Q: The target is antibiotic biosynthesis monooxygenase from Acetobacteraceae.

Target sequence: MSERTAFVVIAEFVARPERMGDFLVECRADAASSVGLEPGCRSFDAVVPDDAPDHVVLYEVYDSAAAFAAHKATAHYARFAQAVAEMTVGTPVVRSCTRVG

Starting binder: QDFVDILREKVEEFRRNGGLTSQVARLILEDFRFEVRLLAAEAGGDGELSEEQARQVLEKFLRRLRAVARRRRRRQQ

In silico complex, binder last:
Amino acid sequence: MSERTAFVVIAEFVARPERMGDFLVECRADAASSVGLEPGCRSFDAVVPDDAPDHVVLYEVYDSAAAFAAHKATAHYARFAQAVAEMTVGTPVVRSCTRVG
Amino acid sequence: QDFVDILREKVEEFRRNGGLTSQVARLILEDFRFEVRLLAAEAGGDGELSEEQARQVLEKFLRRLRAVARRRRRRQQ
Repeated sequence: MSERTAFVVIAEFVARPERMGDFLVECRADAASSVGLEPGCRSFDAVVPDDAPDHVVLYEVYDSAAAFAAHKATAHYARFAQAVAEMTVGTPVVRSCTRVG
Repeated sequence: QDFVDILREKVEEFRRNGGLTSQVARLILEDFRFEVRLLAAEAGGDGELSEEQARQVLEKFLRRLRAVARRRRRRQQ
């Protein structure tokens, strides 16, 4: 077993071309606040696929579903949600995942 | 009552005592300010929180401050 049951979230966004730089700032801010302020956030990585440079994928690991719910109740999550609404197109693809390795 | 100043003073106390980095202290205050702004916007036209709302937000953030500080002490031991 992993050290503890992990609740994994993978989220993918497509930034507006002119807003990608601003969106990356917001992704980094959400990552820093989540790791720094949430006892239940184990890690929060933001990556850009090499073959899709206008995409951002967030790989987020929480202690539990309750920890992810707590994340969604934070002010930094609300700030990030506003950034998504302003700076991205389409509907984000957000998946909760089972860690198998 | 100035709830921002109460939180700021407590955050600085924890920072001076090694319970927070300067970055984490800044992040807590940014979240507090943003949450106050969101709640004030939801309150309608006057843009102010009631005293009860402000106390609840302050207490929430004081709990978070303590939890963050406990996490850092564990890592230092």

A: All structures and binding outcomes here are computed predictions, not measurements.

Q: The first round changes E to R at binder position 35, where the glutamate only grazes target A75. Could this weaken the interaction?

A: Yes, it is predicted to weaken it greatly, leaving no reliable bound arrangement. So faint a contact hardly explains the loss, but reversing the charge may be costly near a target helix that carries the positive R79.

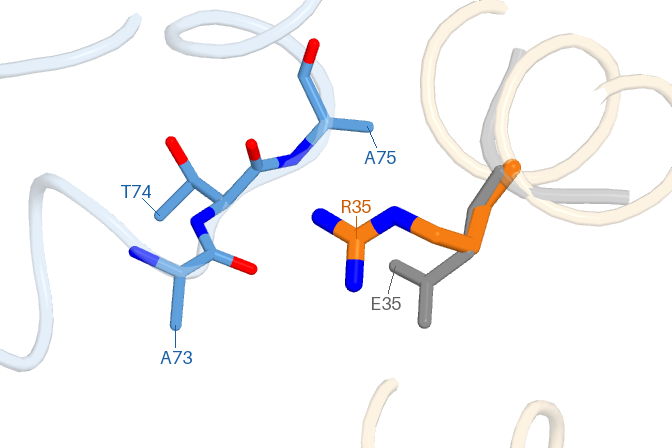
E to R at position 35, overlaid on the earlier pose, with the old side chain gray, the new one orange and target A73, T74 and A75 blue. Here and below, any dashes link polar atoms that lie close in one sampled model; the text goes by what most predictions agree on, which may be fewer bonds.

Q: Next come L to Q at position 27 and E to L at position 35. Binder L27 rests against target A32 and L37, while E35 brushes A75. Does binding get worse or better?

A: Much worse, most likely, and the binder cannot be placed with confidence. Polar glutamine may suit that hydrophobic patch poorly, though either replacement could be responsible.

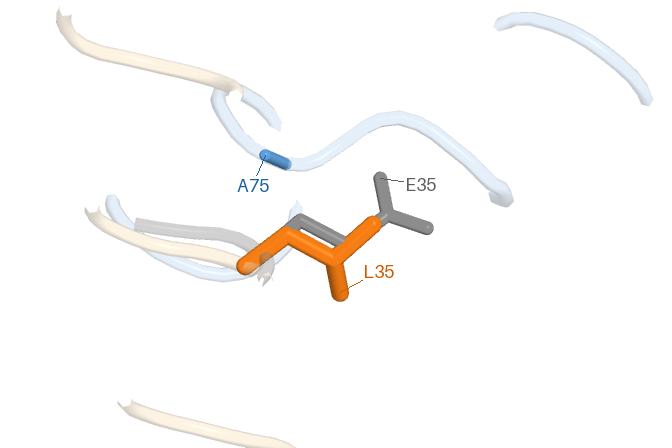
E to L at position 35, overlaid on the earlier pose beside target A75.

Q: Binder D31 contacts target L37, A75 and H76, hydrogen bonding to the backbone and side chain of H76. With D to I at position 31, does the binder hold on as well as before?

A: No, it is expected to hold on far less well, with no dependable pose. Isoleucine's side chain cannot form those hydrogen bonds, which probably anchor the binder.

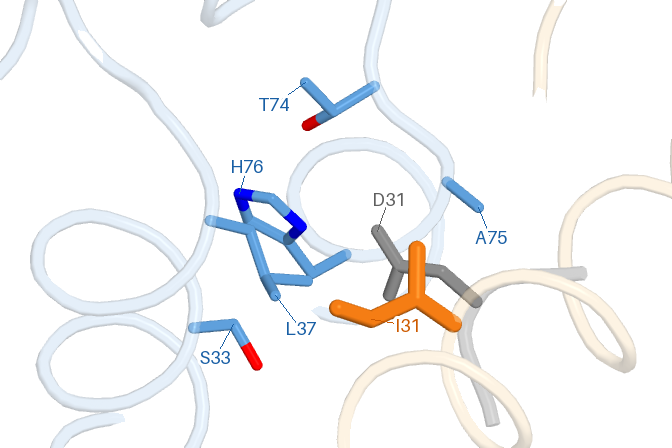
D to I at position 31, overlaid on the earlier pose near target L37, A75 and H76.

Q: Does L to R at position 27, replacing the leucine against target A32 and L37, give better affinity than the running best has?

A: No, predicted affinity is far poorer, and the binding mode becomes uncertain. This replacement stands alone, suggesting that the patch needs a nonpolar partner and tolerates a long, charged one badly.

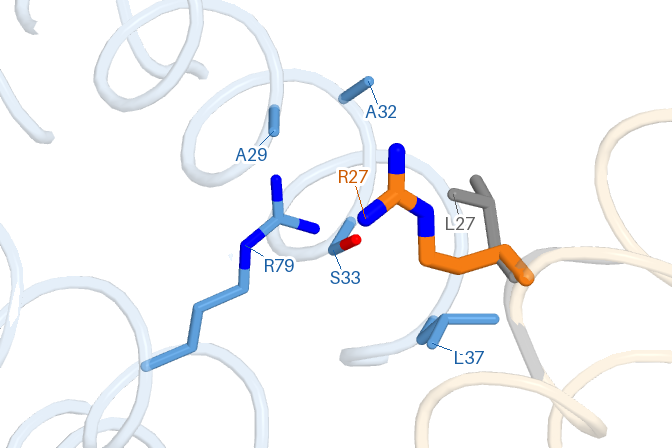
L to R at position 27, overlaid on the earlier pose near target A32, L37 and R79.

Q: Binder V24 lightly touches target G36 and L37, and D31 hydrogen bonds to target H76. True or false: V to I at position 24 with D to N at position 31 would boost affinity.

A: False; computed affinity falls sharply, and no convincing complex emerges. Asparagine resembles aspartate but is neutral, so the charge may matter, although the larger isoleucine could also be at fault.

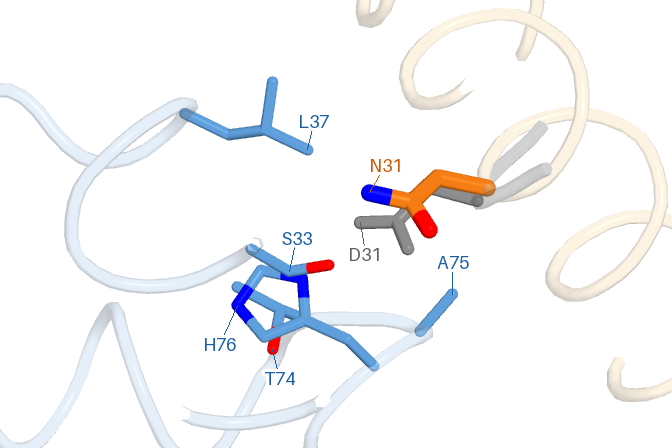
D to N at position 31, overlaid on the earlier pose near target L37, A75 and H76.

Q: Binder F34 lies across target A75, A78 and R79. Is binding better after F to V at position 34, or not?

A: It is predicted to be worse. Valine reaches only A75, and binder L27 loses its packing with target A32. A new salt bridge from binder E30 to target R79 apparently cannot make up for the ring's broad coverage.

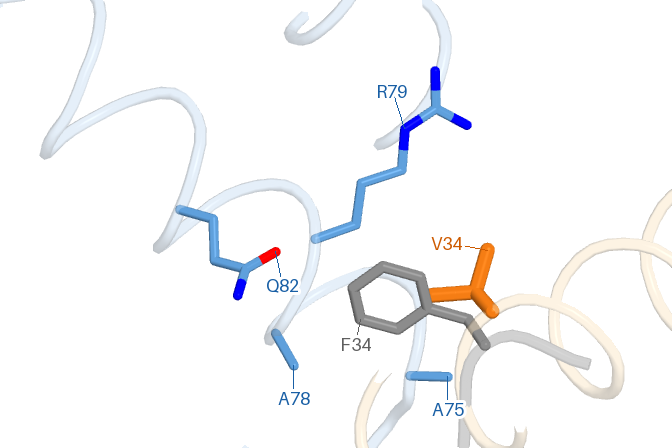
F to V at position 34, with target A75, A78, R79 and Q82.

Q: Binder L27 sits against target A32 and L37, while L38 skims target A78 and Q82. Could L to A at both positions 27 and 38 weaken the interaction?

A: Yes, it likely weakens it severely, with no trustworthy modelled pose. Alanine is probably too short to cover the patch that L27 fills, though position 38 may contribute too.

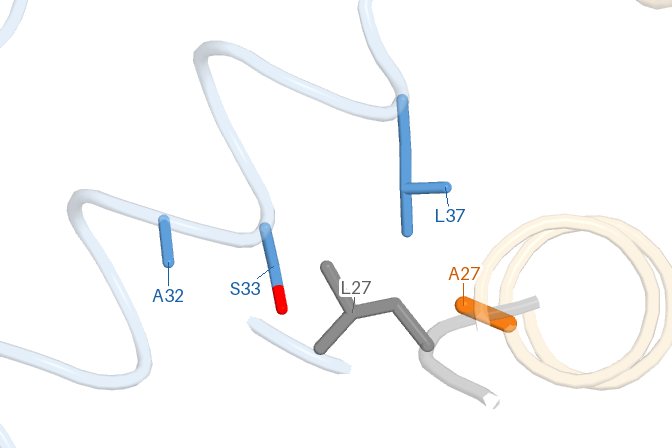
L to A at position 27, with target A32, S33 and L37.

Q: This round has D to L at position 31 and L to M at position 38. The aspartate bonds to target H76, and the old leucine just reaches target A78 and Q82. Is binding worse or better?

A: Far worse, by prediction, and the binder finds no clear placement. Losing the polar anchor is a plausible cause, as with isoleucine, but the methionine's effect is not separated out.

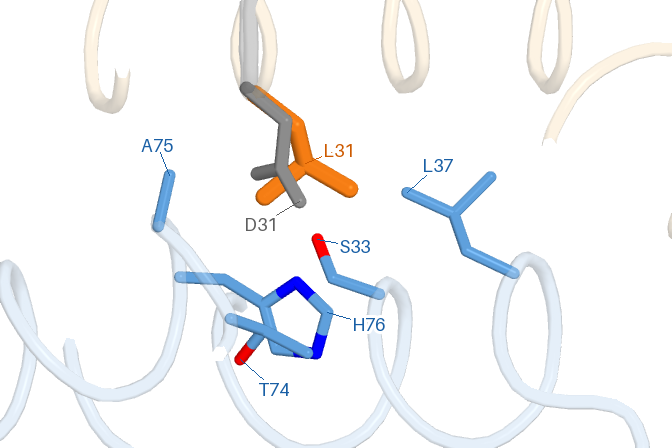
D to L at position 31, overlaid on the earlier pose near target L37, A75 and H76.

Q: On the binder's third helix, K60 grazes target A73 and V68 presses on target L37. With K to Y at position 60 and V to S at position 68, does it still hold on as well?

A: No, its predicted hold is much weaker and its pose unresolved. Small, polar serine may leave target L37 less covered; the tyrosine's share is unknown.

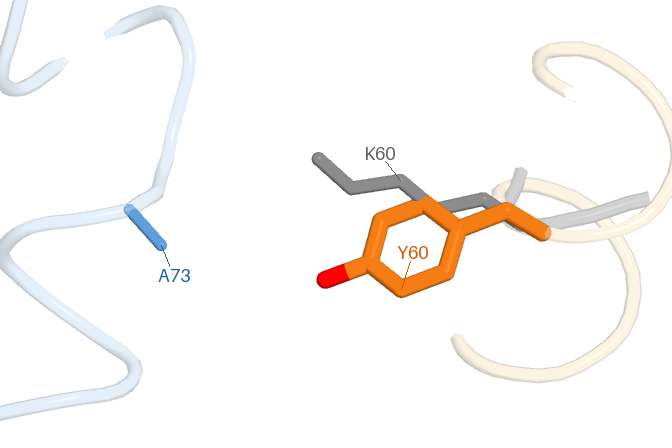
K to Y at position 60, overlaid on the earlier pose beside target A73.

Q: Does E to K at position 35, at the fringe of target A75, give better affinity than the running best has?

A: No, modelled affinity is poorer. Lysine brushes A75 just as glutamate does, so contacts don't explain it. Together with the arginine result, this suggests that positive charge is unwelcome here.

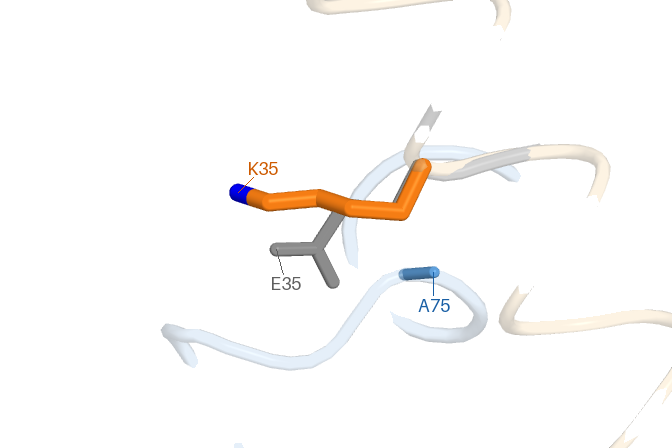
E to K at position 35, with target A75.

Q: Binder I28 leans on target L37, and D31 bonds to target H76. True or false: I to W at position 28 with D to H at position 31 would boost affinity.

A: False; expected affinity drops steeply, with no credible bound structure. Tryptophan may crowd L37, histidine may fail to reproduce aspartate's bonding, or both.

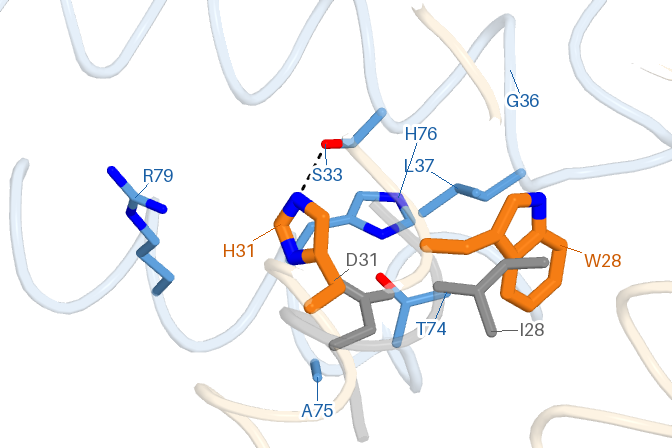
D to H at position 31 and I to W at position 28, near target G36, L37, A75 and H76.

Q: Binder E35 and A67 make only glancing contact with target A75 and P39, respectively. Is binding better after E to N at position 35 and A to L at position 67, or not?

A: It is computed to be much worse, without a well-defined pose, so the starting binder remains the running best. Those marginal contacts don't explain the decline; lost charge or added bulk might.

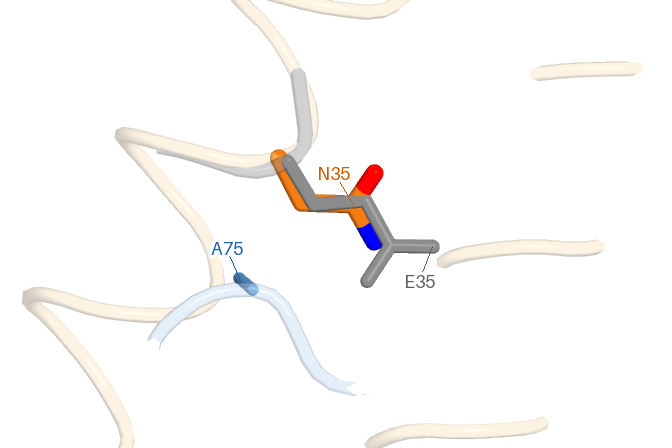
E to N at position 35, overlaid on the earlier pose beside target A75.

Q: Could I to M at position 28, where isoleucine meets target L37, weaken the interaction?

A: Unlikely; it is predicted to strengthen it, and this becomes the running best. Methionine lies against the same L37, so no new partner explains the gain. Its flexible, unbranched chain may simply fit better.

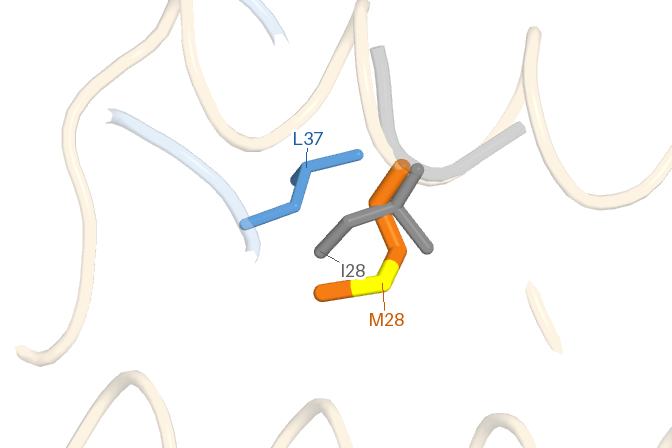
I to M at position 28, with target L37.

Q: Binder V24 now rests on target G36. Binder R71 contacts target P39 and hydrogen bonds to the backbone of V35, G36 and E38. Does binding get worse or better with V to Q at position 24 and R to K at position 71?

A: Better, the predictions say, and both replacements carry forward. Q24 keeps the G36 contact and adds a hydrogen bond to its backbone. K71 stays against P39 and bonds to the target backbone at P39 and C41. The pair may match this stretch's exposed backbone better, but neither can be credited alone.

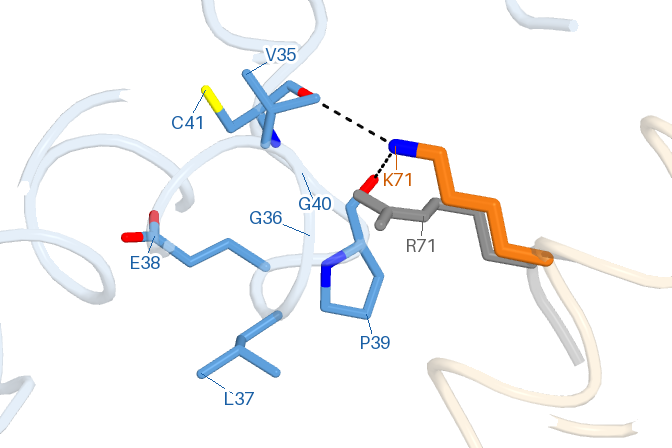
R to K at position 71, with target V35 through C41.

Q: Binder E35 skims target A75, and R64 scarcely meets target L37 and T74. Does E to M at position 35 with R to L at position 64 give better affinity than the running best has?

A: Yes, predicted affinity is better, and both join the running best. M35 settles against A75, while L64 lightly touches target L37 and P39. Binder D31 loses its bond to the H76 backbone but keeps the one to the side chain. Added nonpolar contact may outweigh that loss, though each replacement's share is unknown.

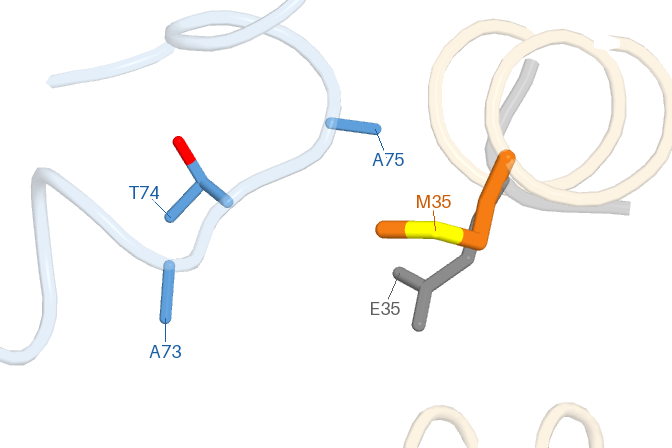
E to M at position 35, with target A73, T74 and A75.

Q: Binder M28 contacts target L37, and D31 sits against target L37, A75 and H76, bonding to the histidine. True or false: M to F at position 28 with D to E at position 31 would boost affinity.

A: False; predicted affinity goes far down, and neither is kept. Both new residues retain those contacts, and E31 adds hydrogen bonds to the backbone of A75 and H76. Binder L64 and A67 gain packing against target P39, while L27 loses target A32. The contacts alone don't explain so large a fall; the bigger side chains may push the helix out of its best fit.

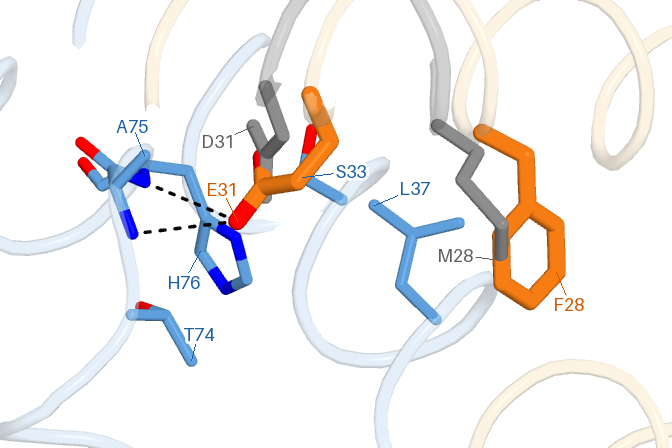
D to E at position 31 and M to F at position 28, near target L37, A75 and H76.

Q: Which design is best overall?

A: The one carrying Q24, M28, M35, L64 and K71, which is predicted to bind far better than the start, with a confidently modelled interface.

Its sequence: QDFVDILREKVEEFRRNGGLTSQQARLMLEDFRFMVRLLAAEAGGDGELSEEQARQVLEKFLRLLRAVARKRRRRQQ

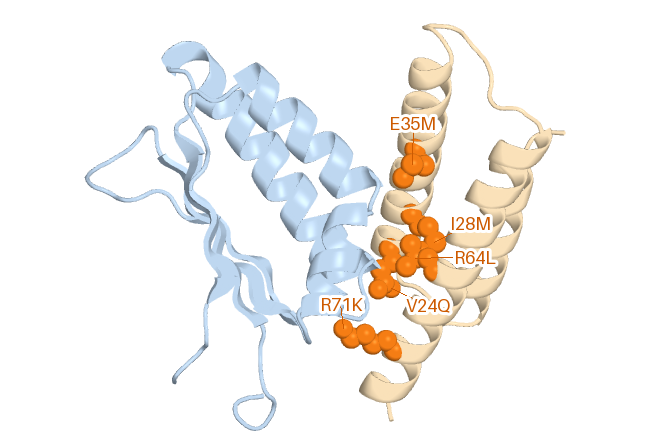
The whole final complex, with the target pale blue, the binder pale orange and side chains that differ from the start as orange spheres.

Q: What does this target want from a binder?

A: The predictions favor hydrophobic cover for target L37, supplied by binder L27, M28 and V68, beside an aspartate at position 31 that hydrogen bonds to target H76. They favor a broad side chain at position 34, with phenylalanine spanning target A75, A78 and R79. Around this core, they prefer the hydrogen bond donors Q24 and K71 for the target backbone at G36 and P39, and the nonpolar M35 and L64, with each pair supported only as a pair.

They disfavor positive charge at binder positions 27 and 35, and shrinking position 34 to valine. Every variant that replaces L27 or D31, or puts an aromatic ring at position 28, is predicted to bind far worse, although most carry another replacement too. Extra hydrogen bonds or a new salt bridge do not ensure better predicted binding when core packing is lost.